Researcher: A tyrosine on one strand of the target, a DUF1934 domain-containing protein, meets side chains from two helices of an 84-residue minibinder.

The target is: MEKYDVQVEITTRQETHDKQVENYHRKFTGQLVNKGEATYIRYREEDGTRVMFKLVTDDQVMLTRTTGQHRTALQFDTTATKVTNHYHTPYGMIELVTRTTRLDHVLDLTKQPQGHLAIDYRLYQGISLLGEYKIRLQFKA

The starting binder is: MSKKAIKKLYKGMTNSRMFDFFKLYFVYKRKLGAKTPEEEAKAMKKAIDTMYEMGFLTKKEYEEYIKEIDEGLKEALKEEKKKQ

Backbone model:
């Protein structure tokens, strides 16, 4: 298991089904972790929420967010038409479906790890489109 | 308008809060059949209530978001009365 301190730059774009566009751009100090066959990129947001991107395979990435006791996850998988994810609330579980339209990552893990990750996806509840999302993450040790 | 009010509401949110708010808001908007500014504000408040119950927000942050939703609704209703 290898750990590196990295600077993480993340840009996200969200376009809701009613055409509202929102952009987010931040830089964080985080970690890249190599463990087994997976690479993990993790950082903390301003409110203490822990974010982790698990690069499982070339075609599978899992994004988890943990705030206090609550953990949510979205799975992105380009080998599947769609992936069902469970979003748990005190009022019940909400089933959310991701349809991943782009998933690219390039990792240079030699002396000073660096690379980037690009994810484009659509999010649904049942047949209803909630929004379209783009995630761009760059990291450098 | 509702879009302007929503943008002001999450301008200070983390990426994770933005993500949670929009998921919950559109789920509730759909469930309520919300179409009017008042009904949309109700769905927004339900999203903020849910986030608070999940432990994502302090009480102060919760109250500030509710206040911003109320102000956004008031502004949206005022804009509906204006004609160009």
């Amino acid at each position: 298991m290898e750990k590196y301190d990295v600077q993480v730059e993340i840009t996200t774009r969200q376009e809701t089904h009613d055409k509202q566009v929102e952009n987010y751009h931040r830089k964080f100090t985080g970690q890249l972790v190599n463990k087994g066959e997976a690479t993990y990129i993790r950082y903390r947001e301003e409110d203490g929420t822990r974010v982790m991107f698990k690069l499982v395979t070339d075609d599978q990435v899992m994004l988890t967010r943990t705030t206090g006791q609550h953990r949510t996850a979205l799975q992105f998988d380009t080998t599947a038409t769609k992936v069902t994810n469970h979003y748990h609330t005190p009022y019940g579980m909400i089933e959310l479906v991701t349809r991943t339209t782009r998933l690219d990552h390039v990792l240079d893990l030699t002396k000073q790890p660096q690379g980037h990750l690009a994810i484009d996806y659509r999010l649904y509840q049942g047949i209803s489109l909630l929004g379209e999302y783009k995630i761009r993450l760059q990291f450098k040790a | 308008m509702s879009k302007k009010a929503i943008k002001k509401l999450y301008k200070g949110m983390t990426n994770s809060r933005m993500f949670d708010f929009f998921k919950l808001y559109f789920v509730y908007k759909r469930k309520l059949g919300a179409k009017t500014p008042e009904e949309e504000a109700k769905a927004m408040k339900k999203a903020i209530d849910t986030m608070y119950e999940m432990g994502f927000l302090t009480k102060k942050e919760y109250e500030e978001y509710i206040k911003e939703i109320d102000e956004g609704l008031k502004e949206a209703l005022k804009e509906e009365k204006k004609k160009q």

How do they fit together?

Modeller: That tyrosine is the target's Y87. Binder helix 2 lies across the strands around it, helix 1 sits by target Q20 and E22, and helix 3 reaches the target loop holding P90 and Y91. Every structure and binding effect here is computed, not measured.

Researcher: What happens with R17->D and L24->Y, both in binder helix 2?

Modeller: R17 forms a salt bridge with target D47, and L24 rests against target Y87. The calculation strongly disfavors this mutant and finds no reliable pose. Aspartate may repel D47, and tyrosine may crowd Y87, but their effects cannot be separated. The starting binder remains the current lead.

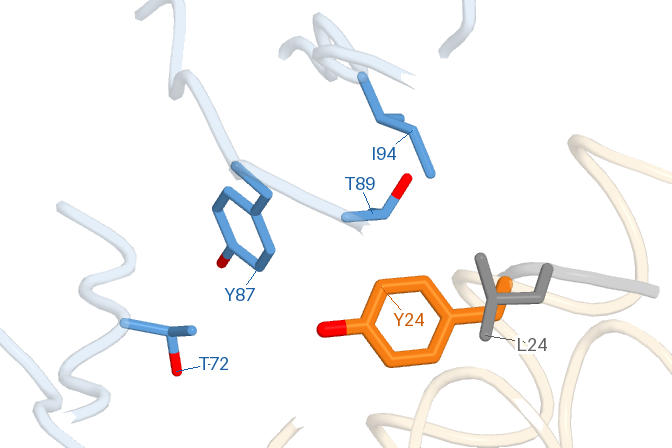
L24->Y is shown near target T72, Y87, T89 and I94, with the old side chain gray, the new one orange and target residues blue. Dashes in these pictures mark polar contacts in a single prediction; the text follows the consensus of the predictions, so the two can differ.

Researcher: And E53->L in helix 3?

Modeller: E53 lies against target P90 and Y91. Computed binding goes down, so the swap is dropped. The mutant's placement is too uncertain to read contacts from, though this position may prefer a polar tip.

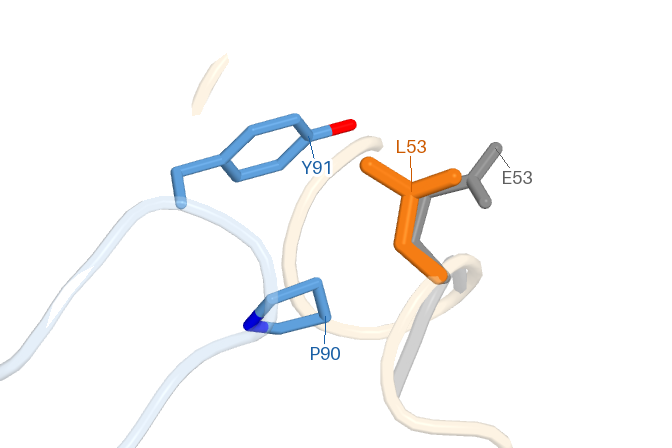
E53->L is overlaid on the earlier pose, beside target P90 and Y91.

Researcher: What about K7->H in helix 1?

Modeller: K7 only grazes target Q20, V21 and E22. Computed binding rises sharply, making this the current lead. H7 packs against E22 and hydrogen-bonds to it, suggesting that a compact ring settles there better than flexible lysine. Elsewhere, binder Y10 gains a hydrogen bond to target Q14, binder F22 meets target L123, and binder K29 forms a salt bridge with target D18.

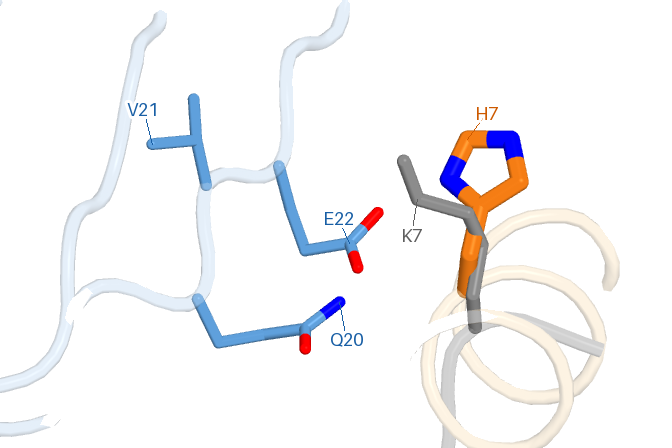
K7->H is shown with target Q20, V21 and E22.

Researcher: Suppose Y10->V in helix 1 comes with E53->K in helix 3?

Modeller: Y10 bonds to target Q14 and touches E22, while E53 lies on target P90 and Y91. The pair is favored by the calculation, and both swaps join the current lead. V10 keeps only the E22 contact. K53 retains the loop packing and adds a hydrogen bond to Y91, which may help, though neither swap can be credited alone.

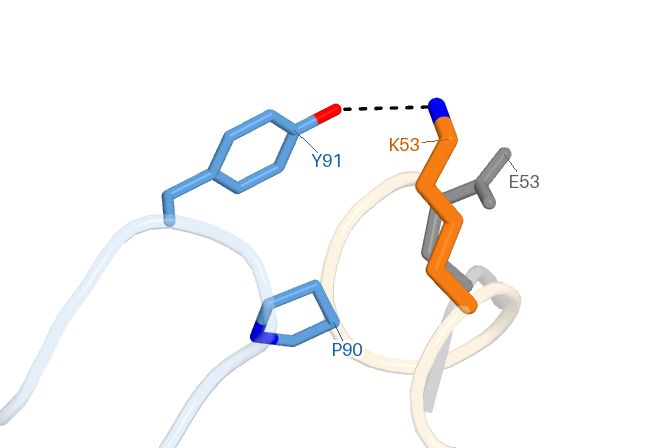
E53->K is shown against target P90 and Y91.

Researcher: How does M54->L fare, further along helix 3?

Modeller: M54 nestles among target H70, Y87, T89 and P90. Computed binding falls steeply, so methionine stays. L54 touches target T72, Y87 and L96 instead, while binder T50 and K53 lose packing against the target loop. A shorter, branched side chain probably makes the helix sit differently.

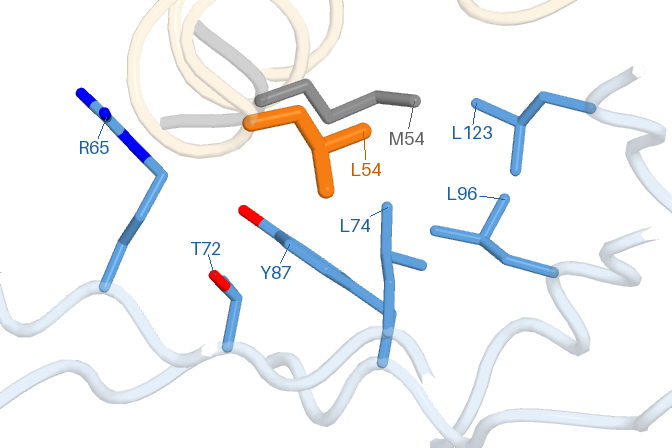
M54->L is shown near target T72, Y87 and L96, with the old binder overlaid on the new pose.

Researcher: What does R30->Q do in helix 2?

Modeller: R30 touches target S128 and hydrogen-bonds to the backbone of target L129. Computed binding hardly moves, and the current lead stands. Q30 hydrogen-bonds to S128, so one polar contact may substitute for another.

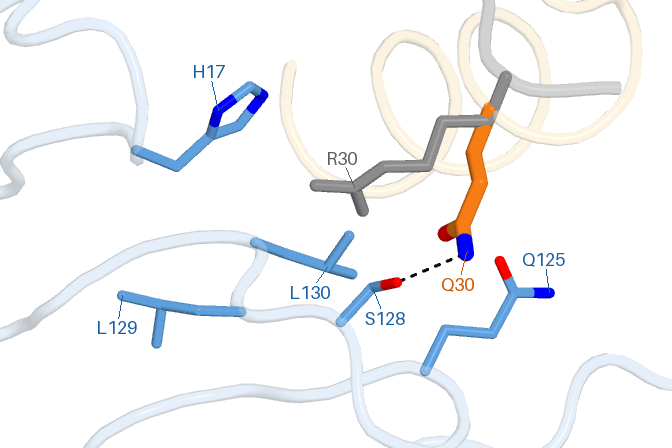
R30->Q is shown near target Q125, S128 and L129.

Researcher: Take V10->Y in helix 1 with N15->L in helix 2.

Modeller: V10 touches target E22; N15 packs against target T12 and Y24 and hydrogen-bonds to T12. This mutant is heavily disfavored by the calculation and set aside. Y10 touches E22 and Y24. L15 keeps the packing and makes a backbone hydrogen bond to Y24, but the T12 bond disappears, and binder M18 leaves target Q14 and E22. Losing asparagine's amide may be costly, though the tyrosine could contribute.

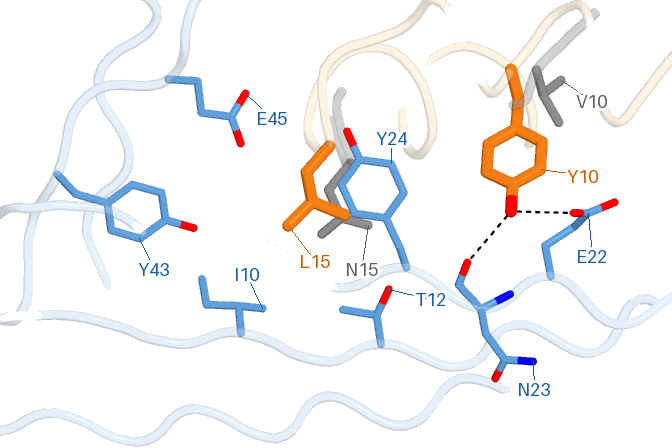
N15->L and V10->Y are shown with target T12, E22 and Y24.

Researcher: And K3->H, early in helix 1?

Modeller: K3 lies along target K19 and Q20, with backbone-mediated hydrogen bonds to target D18 and Q20. The calculation shows no real preference, so K3 stays. Histidine reproduces those contacts, which likely explains the tie.

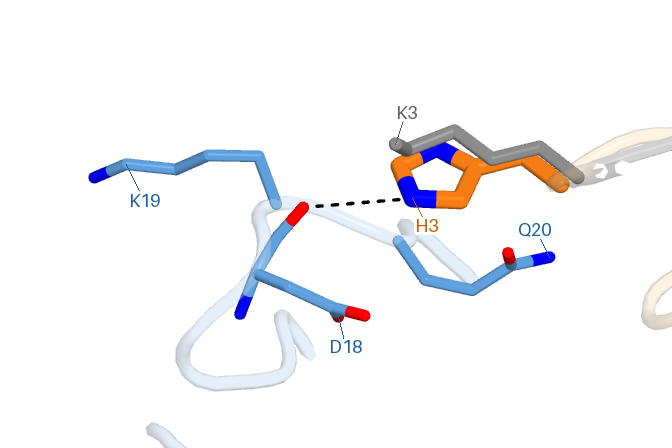
K3->H is shown beside target D18, K19 and Q20.

Researcher: What if helix 3 takes both D49->P and M54->Q?

Modeller: D49 hydrogen-bonds to target Y91, and M54 occupies its niche by target H70 and Y87. Computed binding goes far down, and neither swap is kept. No dependable pose emerges. Proline may distort the helix, and glutamine may be too polar for the niche; either could be responsible.

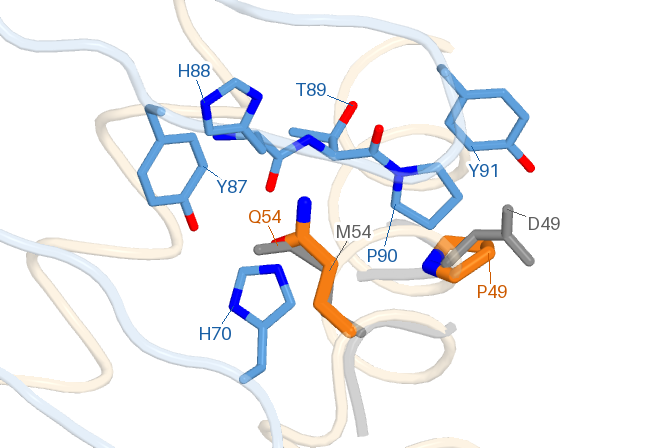
M54->Q and D49->P are overlaid on the earlier pose, near target H70, Y87, P90 and Y91.

Researcher: What about M54->R alone?

Modeller: This replaces the methionine touching target H70, Y87, T89 and P90. The calculation disfavors it by a wide margin, leaving the current lead in place. The mutant cannot be placed with confidence. Alongside the leucine result, that suggests the niche suits a flexible, unbranched, nonpolar side chain.

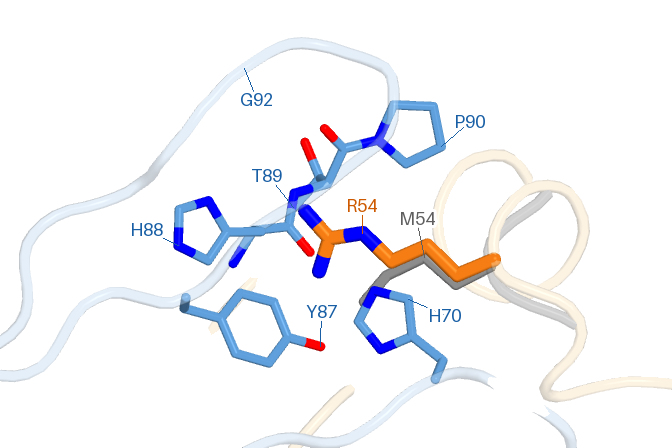
M54->R is overlaid on the earlier pose, among target H70, Y87, T89 and P90.

Researcher: How about K23->V in helix 2?

Modeller: In the current lead, K23 merely brushes target Y87 and L96. Computed binding goes up, and the swap is carried forward. V23 packs against L96, although binder R30 and K53 lose packing with target S128 and P90, respectively. A small hydrocarbon probably suits this greasy patch better than a charge that must shed water.

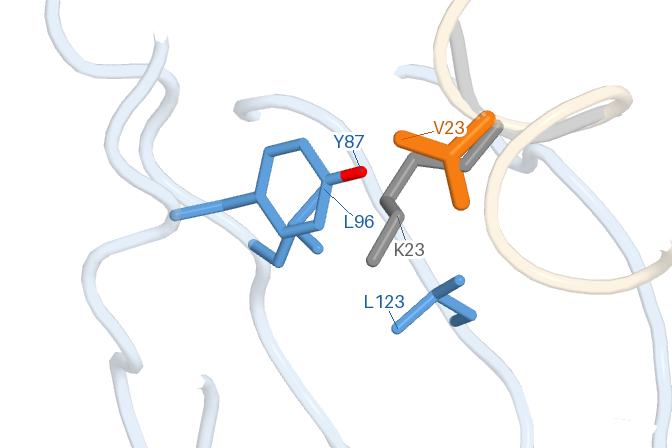
K23->V is shown with target Y87, L96 and L123.

Researcher: And S16->A with F26->L, in the same helix?

Modeller: S16 hydrogen-bonds to target E45 through both side chain and backbone, and touches target R65. F26 covers target T16, H17 and D18. Computed binding stays about level, so neither is adopted. A16 loses only the side-chain bond, and L26 trades D18 for target L130. New links from binder T14 to target D47 and binder K29 to target D18 may compensate.

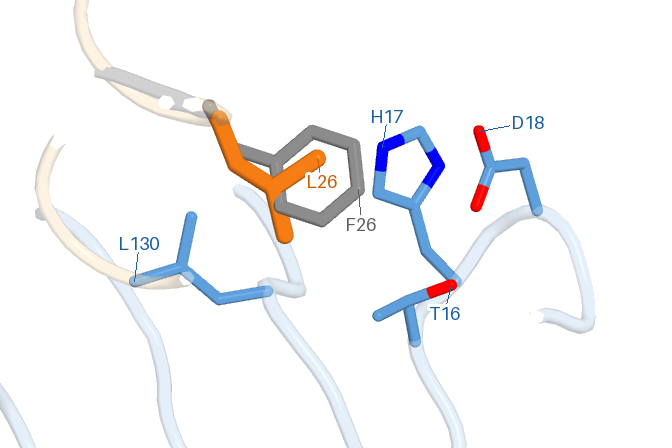
F26->L is shown with target T16, H17, D18 and L130.

Researcher: What comes of I6->V in helix 1?

Modeller: I6 leans on target Q20. The mutant is neither favored nor disfavored by the calculation, and I6 remains. Valine still reaches Q20, so the extra carbon seems dispensable.

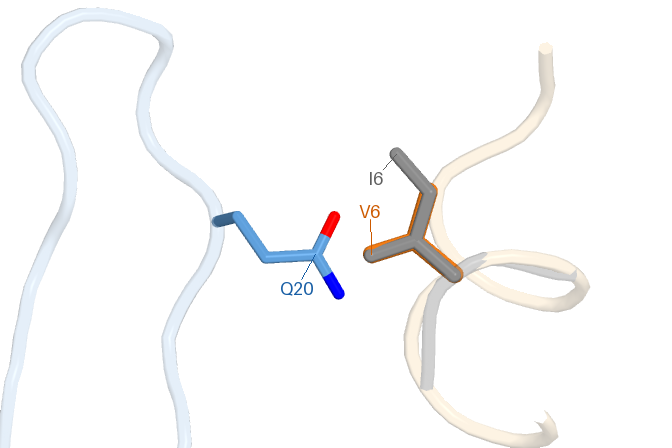
I6->V is shown beside target Q20.

Researcher: And its neighbor, H7->R?

Modeller: H7 packs against target E22 and hydrogen-bonds to it. There is little change in computed binding, so histidine stays. R7 keeps the packing, forms a salt bridge with E22 and bonds to the backbone of target V21. Since lysine hardly engages here, making close contact seems to matter more than positive charge alone.

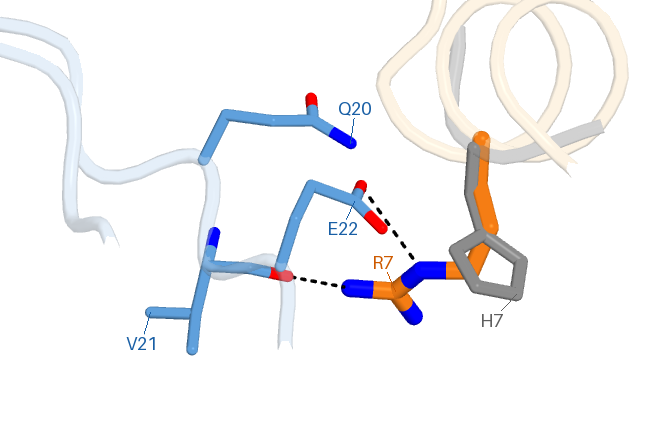
H7->R is shown with target Q20, V21 and E22.

Researcher: What does M13->L do in the loop before helix 2?

Modeller: M13 just skims target Y24. Computed binding is essentially unchanged, as is the current lead. L13 has no lasting target contact, and contacts elsewhere shift both ways. This side chain probably contributes little.

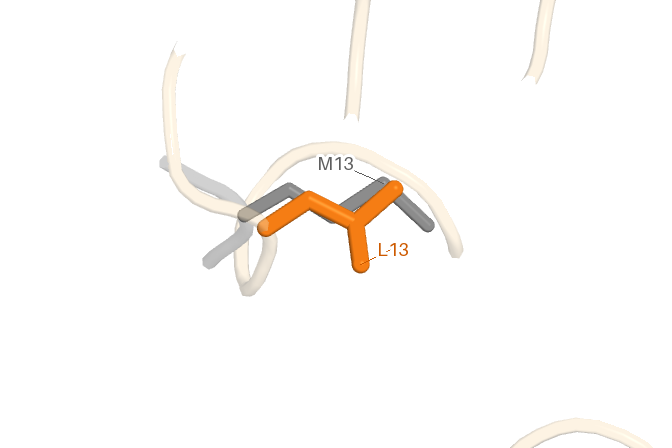
M13->L is shown with no target residue close enough to draw.

Researcher: Consider T50->R in helix 3.

Modeller: T50 touches target T89 and Y91. The calculation rates the two about equally, so threonine is retained. R50 keeps only Y91, and binder D49 loses its bond to that tyrosine, while binder R30 gains one to target S128. The contacts do not clearly explain the tie.

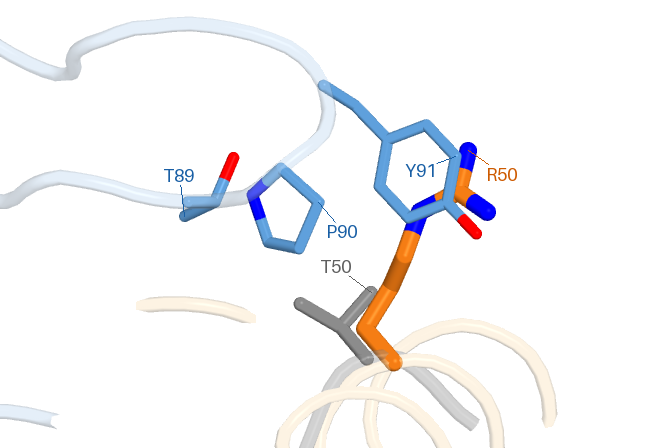
T50->R is shown near target T89, P90 and Y91.

Researcher: And F26->L paired with R30->K in helix 2?

Modeller: F26 rests on target T16, H17 and D18, and R30 now hydrogen-bonds to target Q125. Computed binding holds roughly steady, and the pair is not kept. L26 again trades D18 for target L130, K30 touches and bonds to target S128, and binder K29 forms a salt bridge with D18. This edge appears to accept alternative contacts.

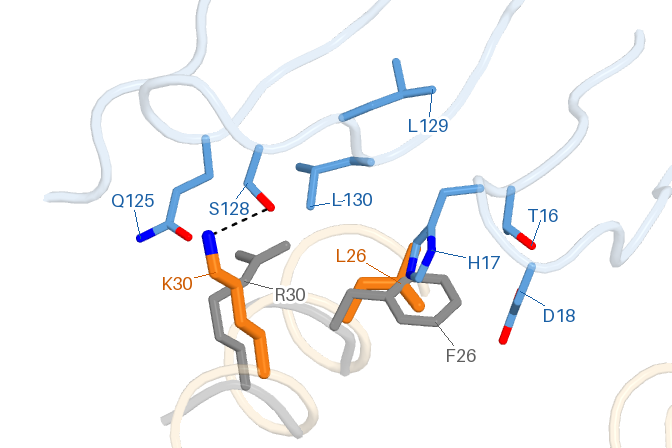
F26->L and R30->K are shown with target T16, H17, D18, Q125, S128 and L130.

Researcher: Which design ranks best overall?

Modeller: The one carrying K7->H, Y10->V, K23->V and E53->K. Its computed binding is far above the start's, and its interface is confidently predicted.

Its sequence is: MSKKAIHKLVKGMTNSRMFDFFVLYFVYKRKLGAKTPEEEAKAMKKAIDTMYKMGFLTKKEYEEYIKEIDEGLKEALKEEKKKQ

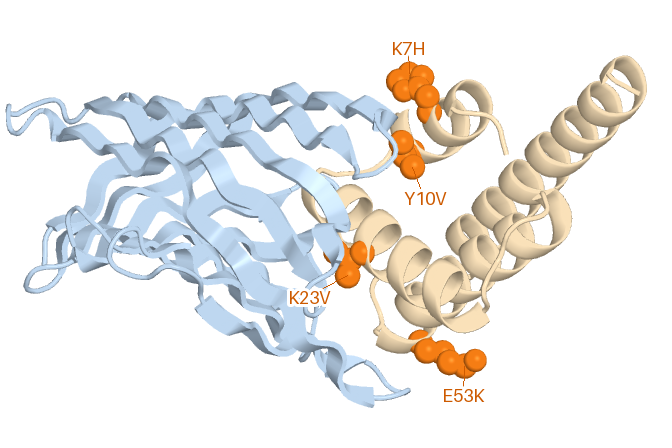
The whole final complex shows the target in pale blue and the binder in pale orange, with side chains that differ from the start as orange spheres.

Researcher: So what does this target want from a binder?

Modeller: The predictions favor histidine or arginine at binder position 7 to engage target E22, a small nonpolar residue at 23 against target L96, and methionine at 54 between target H70, Y87, T89 and P90. Lysine at 53, bonding to target Y91, is favored together with valine at 10. Binder F19 and F22 supply aromatic packing across the strands, though no mutant tests them. Positions 3, 6, 13, 30 and 50 tolerate the swaps tried, as do 16 and 26 within pairs.

The predictions argue against leucine at 53, and leucine or arginine at 54. With less certainty, since the evidence comes from paired swaps, they favor keeping binder N15 for its bond to target T12, R17 opposite target D47, L24 against target Y87, and helix 3 free of proline.